Nanobody design against PocR

The target is the Pdu/cob regulatory protein PocR from Enterobacteriaceae, possibly just one domain of it: MVNSFTSNTDTILVENLLTSSETDYSLSRHEKKRIAVLRYIEANLYSKLTLDSVAAHVCLSANYFSRFFKKRQGINFKTWVNQRRMHRAGELLCNTDQTIDHIARKLQYAQTSYFCRVFHATYHMSPQMYRRHR

The starting nanobody, numbered sequentially along its chain: EVQLAESGGGLVEPGGSLRLSCAASGRIDGVEFVGWGRQAPGKQRELVATITRGGRLAYVDSVKGRFTISRDNAKNTVYLQMNSLKPEDTAVYYCNALTWLDFGLVKHSWGQGTQVTVSS

Computed backbone of the complex, before any changes:
Amino acid sequence: MVNSFTSNTDTILVENLLTSSETDYSLSRHEKKRIAVLRYIEANLYSKLTLDSVAAHVCLSANYFSRFFKKRQGINFKTWVNQRRMHRAGELLCNTDQTIDHIARKLQYAQTSYFCRVFHATYHMSPQMYRRHR
Amino acid sequence: EVQLAESGGGLVEPGGSLRLSCAASGRIDGVEFVGWGRQAPGKQRELVATITRGGRLAYVDSVKGRFTISRDNAKNTVYLQMNSLKPEDTAVYYCNALTWLDFGLVKHSWGQGTQVTVSS
Repeated sequence: MVNSFTSNTDTILVENLLTSSETDYSLSRHEKKRIAVLRYIEANLYSKLTLDSVAAHVCLSANYFSRFFKKRQGINFKTWVNQRRMHRAGELLCNTDQTIDHIARKLQYAQTSYFCRVFHATYHMSPQMYRRHR
Repeated sequence: EVQLAESGGGLVEPGGSLRLSCAASGRIDGVEFVGWGRQAPGKQRELVATITRGGRLAYVDSVKGRFTISRDNAKNTVYLQMNSLKPEDTAVYYCNALTWLDFGLVKHSWGQGTQVTVSS
């Protein structure tokens, strides 16, 4: 049995929040766009995500999207994507036997060393130590 | 909003033992794991022992078999029993709590640190 730092409850809550019809109905235009962006990012964590590609998906210029995202989310786009990918990496570490290198490539990190550096910055431990909580 | 207070550091001879304590207070709901990190002079801070909300433990290789993390949920206190101490264990030891924020974002809370010195 795999026990994870990352709770499956958090994943379910994110999906419920992002799919709520009550949320869609009562929101301003900007808030609806924010939620659409977050939904798109979550659906594409295993795919290439660039500032340009997400901006195009929601019909905004890259410059406008960058400012919009930071204003609404409080952190910049790259940091957000890294944090969401680190959350997913923790789930993969605890729920699968995939190698660190395979997880890094799956989450679109070209260099495993960079993935490990971002992981350590997020969790203050290596992916190997994190996996030991299985 | 999580406050962490460490105690129990000191000077000890090689082979000796120390027990560190960390009292947690404030908004401790949502804390997913607690642990102990250390920072030796000239090195980066690293977590060396952690315990999850569900009770799962992890250690780095350099302390495995010598250090034991445990908790007392009634007192909101986490302990690090350090046995067979070596000069390379000399560091400032910090209590850590990881909290999940919205969307699985991570926030770390750290205490002020307690010095452990192992020398003859």

All structures and binding effects described here are computed, and none has been measured.

1. What does A58S do in the nanobody's CDR2? It is predicted to be very harmful, and the starting design remains the running best. A58 rests against the target's M129, R132 and H133, whereas the serine variant has no reliable binding pose. The added hydroxyl may be poorly suited to a snug spot that a methyl group fills.

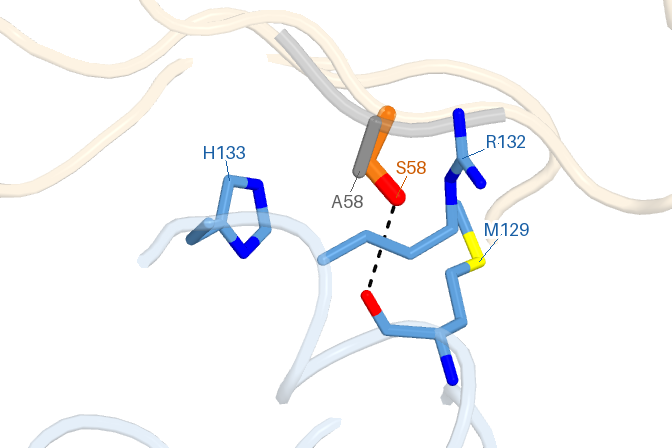
A58S beside the target's M129, R132 and H133, with the old side chain gray, the new one orange and target residues blue. Here and below, any dashes link polar atoms that lie close in one sampled model; the text counts only contacts that most of the models share.

2. How does T50Q, also in CDR2, fare? The predicted effect is severely harmful, so it is dropped. T50 hydrogen-bonds to the target's H133. Glutamine can form hydrogen bonds too, but no dependable complex emerges, perhaps because its polar end reaches too far.

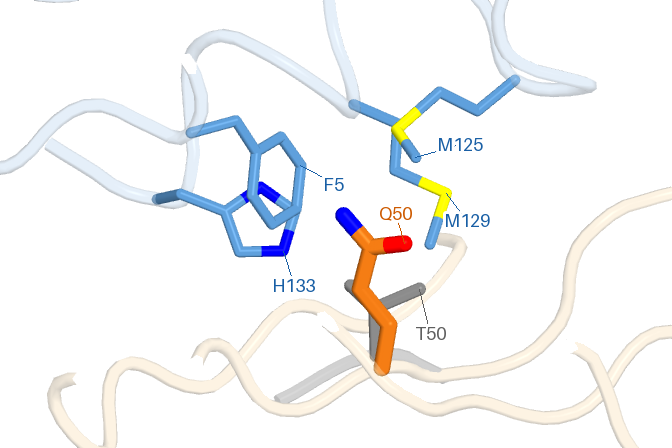
T50Q overlaid on the earlier pose, near the target's M125, M129 and H133.

3. What happens when R56E and Y59H in CDR2 join F103Y in CDR3? Together they are predicted to be very harmful and are discarded. In the running best, R56 lies against the target's H133 and hydrogen-bonds to the R134 backbone, while the backbone of Y59 bonds to the target's R132. F103 sits among the target's V14, L17, L38 and W80, with a backbone hydrogen bond to R84. The variant cannot be placed with confidence. Reversing a charge or pushing a hydroxyl into a greasy pocket could be responsible, but the effects cannot be separated.

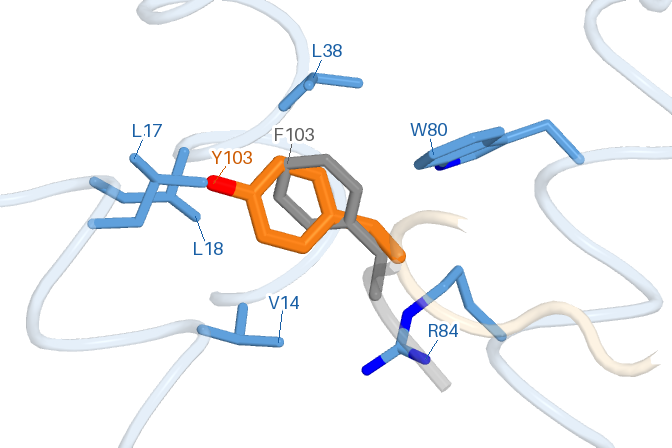
F103Y overlaid on the earlier pose, among the target's V14, L17, L38 and W80.

4. What comes of G104L in CDR3? This substitution is predicted to be highly harmful and is not kept. G104 only grazes the target's R84 and H87, yet leucine leaves the binding mode uncertain. Glycine may allow a loop shape or a close approach that a side chain would prevent.

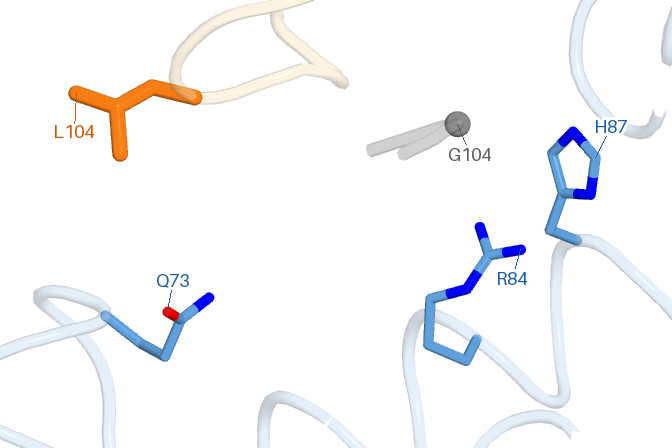
G104L overlaid on the earlier pose, near the target's R84 and H87.

5. And R56W in CDR2? It is predicted to be very harmful, leaving the running best unchanged. No convincing pose replaces the one in which arginine meets the target's H133 and the R134 backbone. A rigid tryptophan presumably cannot stand in for a flexible, positively charged side chain here.

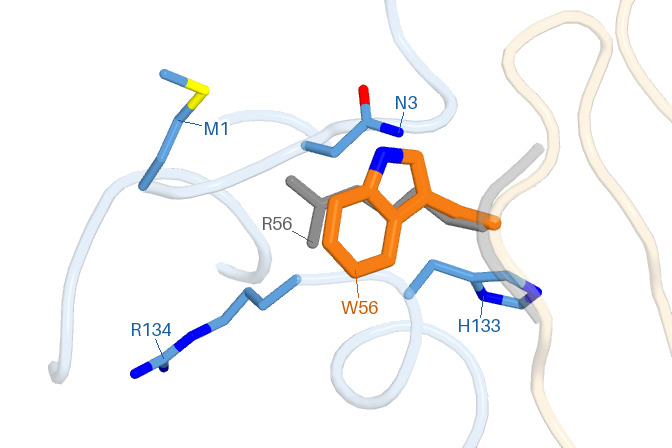
R56W overlaid on the earlier pose, near the target's H133 and R134.

6. What is the effect of G54T and Y59M in CDR2 with G104D in CDR3? The set is predicted to be strongly harmful and is set aside. G54 has no lasting target contact, Y59 bonds to the target's R132 through its backbone, and G104 brushes the target's R84 and H87. The variant finds no trustworthy pose. Losing glycine at 104 again fits step 4, though the other substitutions may contribute.

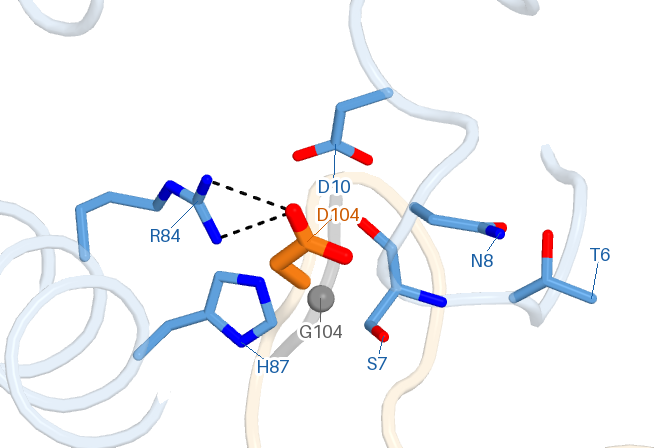
G104D near the target's D10, R84 and H87.

7. How do F33L in CDR1, T52N in CDR2 and L101G in CDR3 work together? They are predicted to be helpful, and all three enter the running best. The pose shifts, and residue 33 trades the target's F5 and M125 for Y130 and H133. Residue 52 keeps the target's H133 but leaves F5, and the nanobody's W100 loses the target's D10. Residue 101 has no steady contact before or after, so any effect of glycine is probably on loop shape. No single substitution can take the credit.

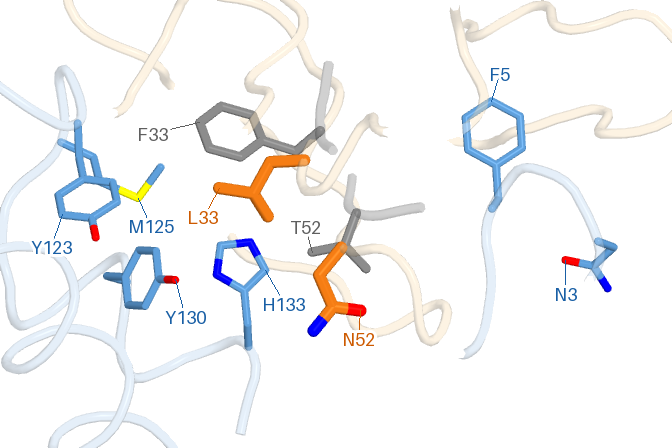
F33L and T52N near the target's F5, M125, Y130 and H133.

8. What follows from A58N in CDR2 with F103D and V106T in CDR3? The prediction is a very harmful change, which is rejected. A58 nestles against the target's M129, R132 and H133, and F103 fills the pocket around its W80. V106 leans on the target's T122 and Y123, with a backbone hydrogen bond to Q83. Each substitution puts a polar group where a nonpolar one packed, which may be why no clear pose survives.

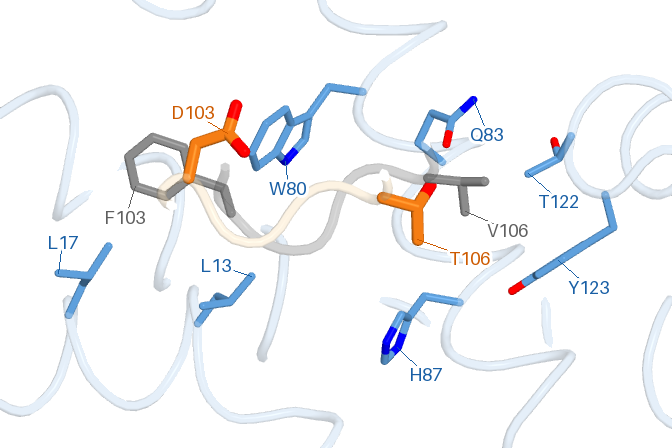
F103D and V106T overlaid on the earlier pose, near the target's L17, W80, T122 and Y123.

9. What does L33F, restoring the original CDR1 residue, do? It is predicted to be harmless but brings no clear gain, so leucine stays. Phenylalanine touches the same target residues, Y130 and H133. This suggests that the benefit in step 7 owes more to T52N, L101G or both.

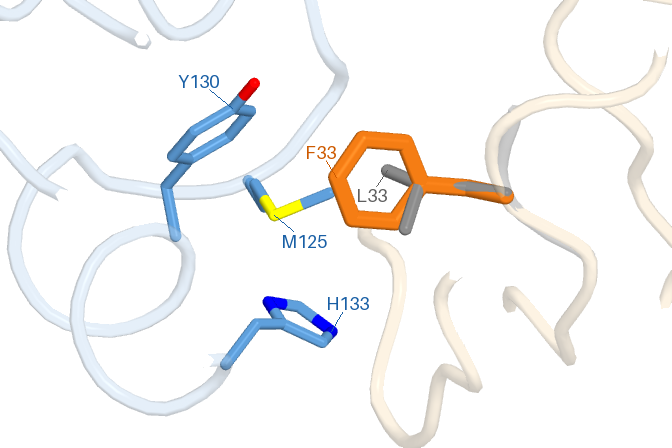
L33F beside the target's M125, Y130 and H133.

10. What about L33W at the same position? Tryptophan is predicted to be harmful, though less so than the earlier setbacks, and L33 is retained. The new ring contacts the target's M125 in place of Y130 and H133. It seems too large for the space that leucine and phenylalanine both fit.

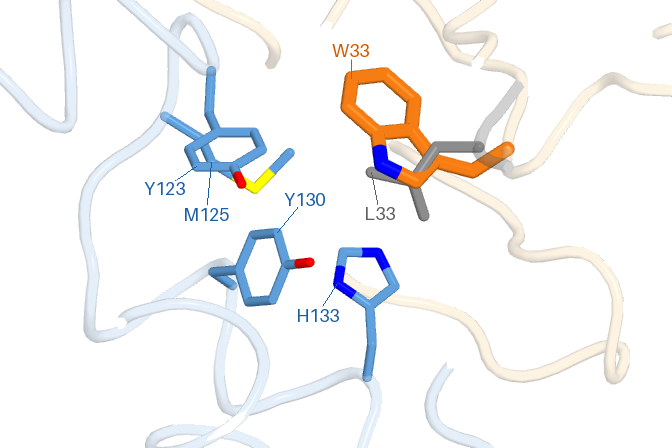
L33W near the target's Y123, M125, Y130 and H133.

11. How does the design respond to L33G in CDR1 with R53I and Y59R in CDR2? This combination is predicted to be severely harmful and goes no further. Glycine removes the side chain that met the target's Y130 and H133, a plausible reason why the pose becomes unreliable. R53 has no steady contact and Y59 bonds to the target's R132 by its backbone, but neither substitution can be cleared.

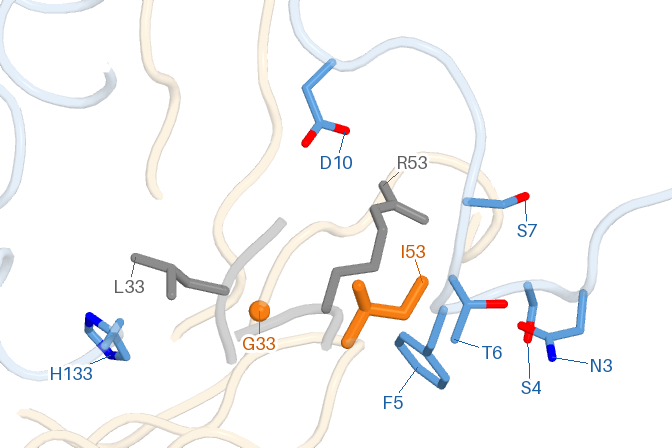
L33G and R53I overlaid on the earlier pose, near the target's F5, D10 and H133.

12. What does W100F do in CDR3? It is predicted to be helpful and joins the running best. Tryptophan lay against the target's H87 and Y123; phenylalanine keeps H87, gives up Y123 and gains a backbone hydrogen bond to the target's S4. In CDR2, N52 gains a hydrogen bond to the target's H133 backbone, while R56 loses its bond to the target's R134. The smaller ring may let the nanobody settle more comfortably.

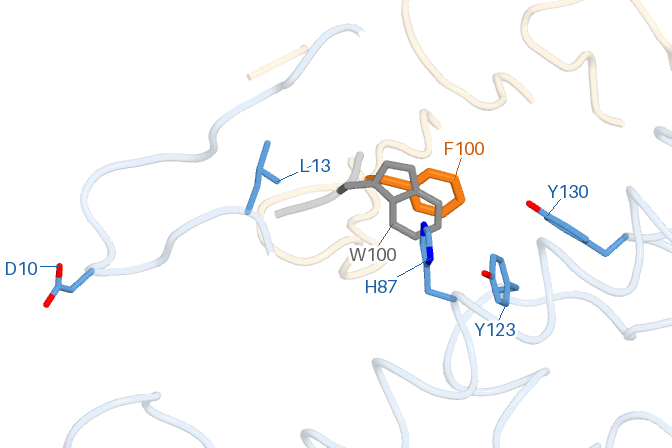
W100F near the target's D10, H87, Y123 and Y130.

13. Where does N52L in CDR2 lead? It is predicted to be very harmful, so asparagine stays. N52 both touches the target's H133 and hydrogen-bonds to its backbone. Leucine is similar in size but has no polar group to offer, which probably explains why the variant lacks a credible pose.

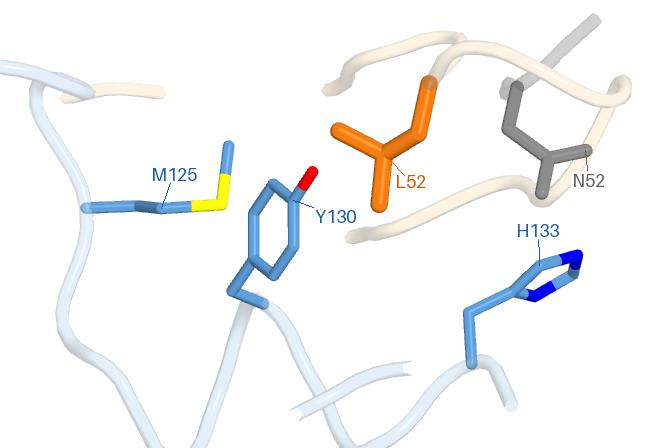
N52L near the target's M125, Y130 and H133.

14. What results from Y59R in CDR2 with G101L and F103D in CDR3? The three are predicted to be strongly harmful and are not adopted. The pose moves, although R59 keeps the backbone bond to the target's R132 and residue 101 still makes no steady contact. D103 retains the target's W80 and the backbone bond to R84, but loses V14, L17 and L38. A short, charged side chain in that hydrophobic pocket is the likeliest cause, though it is not isolated.

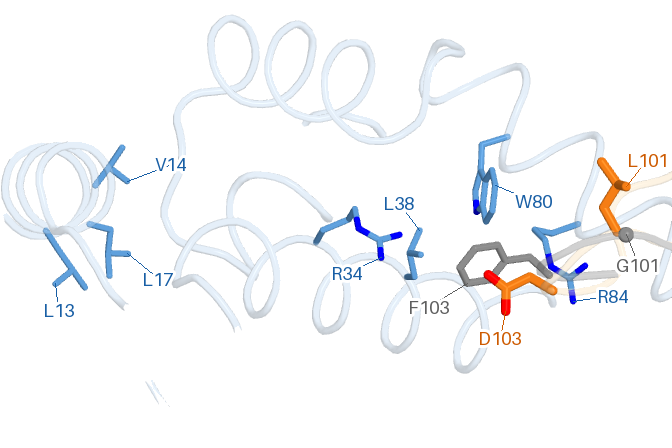
F103D and G101L, with the target's V14, L17, L38, W80 and R84.

15. How does A58F in CDR2 turn out? Its predicted effect is very harmful, and alanine is kept. With a ring replacing the methyl group against the target's M129, R132 and H133, no firm pose is found. Taken with the serine result, this suggests a site that needs something both small and nonpolar.

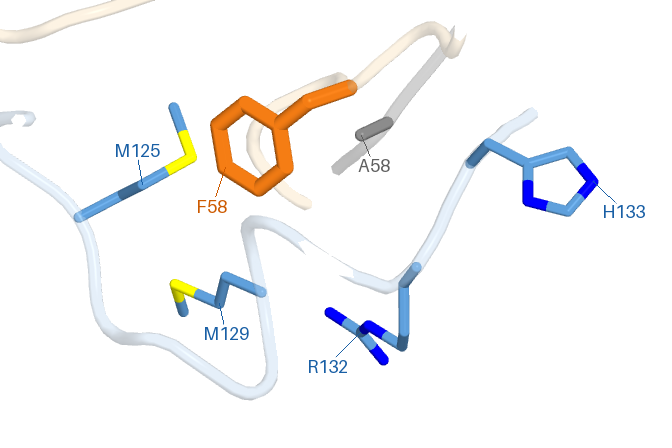
A58F beside the target's M125, M129, R132 and H133.

16. What do L98W, F100L and G101S do to CDR3? Jointly they are predicted to be highly harmful, and the running best stands. L98 rests on the target's Y123, F100 meets its H87 and S4, and G101 has no lasting contact. The variant's placement is uncertain. Crowding at 98, loss of the ring at 100 or reduced flexibility at 101 could each contribute.

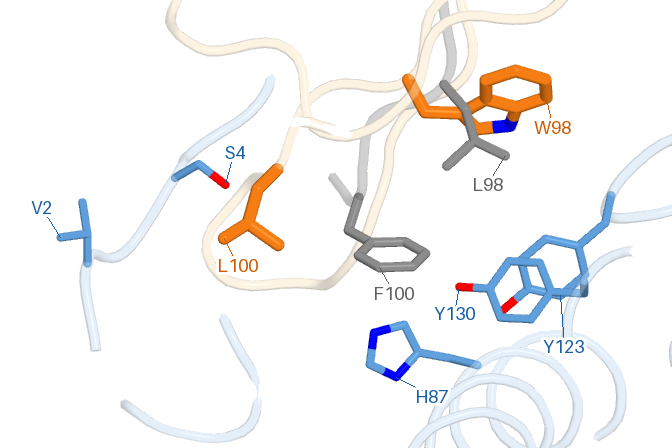
F100L and L98W overlaid on the earlier pose, near the target's S4, H87 and Y123.

17. What of D29S in CDR1 with D102P and L105S in CDR3? They are predicted to be harmless, with no clear advantage, and are not carried forward. Residue 29 makes no steady contact either way. Proline gives up the faint touch of D102 on the target's S4 and F5, and serine only skims the target's Q83, where L105 packed. These positions appear to be peripheral.

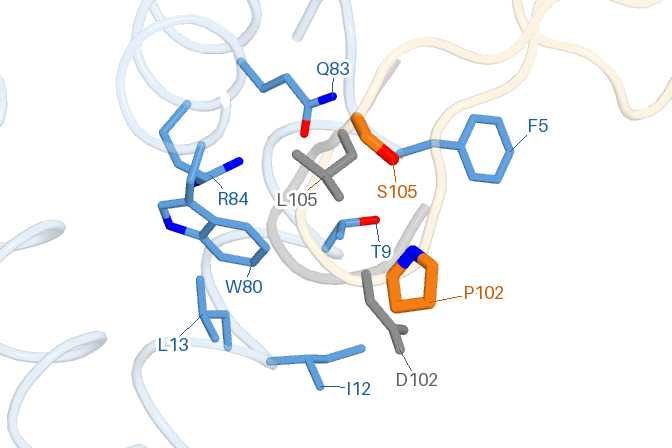
D102P and L105S near the target's F5, W80, Q83 and R84.

18. What does T50M do in CDR2? It is predicted to be severely harmful and is discarded. T50 packs against the target's M129 and hydrogen-bonds to its H133, while the methionine variant has no dependable pose. Since polar glutamine also fares badly, the site probably needs threonine's compact shape along with its hydroxyl.

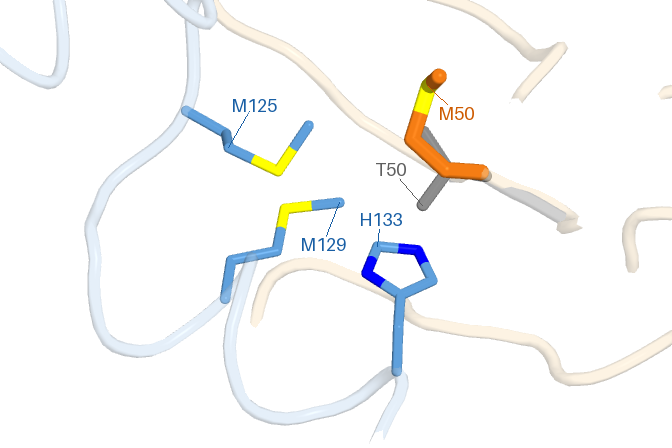
T50M overlaid on the earlier pose, near the target's M125, M129 and H133.

The best design overall comes from step 12 and carries F33L, T52N, W100F and L101G. It is predicted to bind far better than the starting nanobody, with a confidently modelled interface.

Its sequence: EVQLAESGGGLVEPGGSLRLSCAASGRIDGVELVGWGRQAPGKQRELVATINRGGRLAYVDSVKGRFTISRDNAKNTVYLQMNSLKPEDTAVYYCNALTFGDFGLVKHSWGQGTQVTVSS

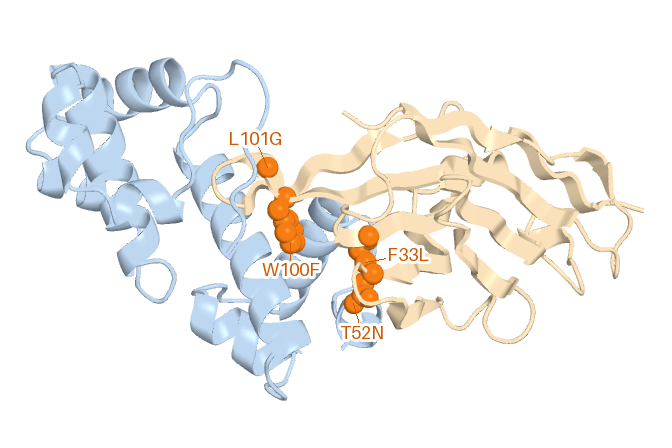
The final complex, with the target pale blue, the nanobody pale orange and the side chains that differ from the start as orange spheres.

What does PocR want from a binder? Around the target's M129, R132 and H133, the predictions favor a close fit from CDR2: a small nonpolar residue at 58, threonine's short hydroxyl at 50 and asparagine's amide at 52. Arginine is favored over tryptophan at 56. Beside these, CDR1 position 33 suits leucine or phenylalanine, with tryptophan apparently too bulky.

In CDR3, the predictions favor phenylalanine at 103 for the hydrophobic pocket of the target's V14, L17, L38 and W80, although that position was only changed alongside others. They also favor glycine at 104, and phenylalanine over tryptophan at 100, against the target's H87. Glycine at 101 is part of the best design, but its own contribution is unresolved.

Between these sites, the target's stretch from T122 to M125 is held by the nanobody's L98, V106 and H108 and by framework residues R45, L47 and W110. The nanobody's D61 forms a salt bridge with the target's R132. None of these was varied alone, so their importance is inferred from the modelled contacts.

The predictions argue against longer side chains at 50, added bulk or polarity at 58, losing the amide at 52, adding a side chain at 104 and, less certainly, polar groups at 103. Positions 29, 102 and 105 appear to offer the most freedom.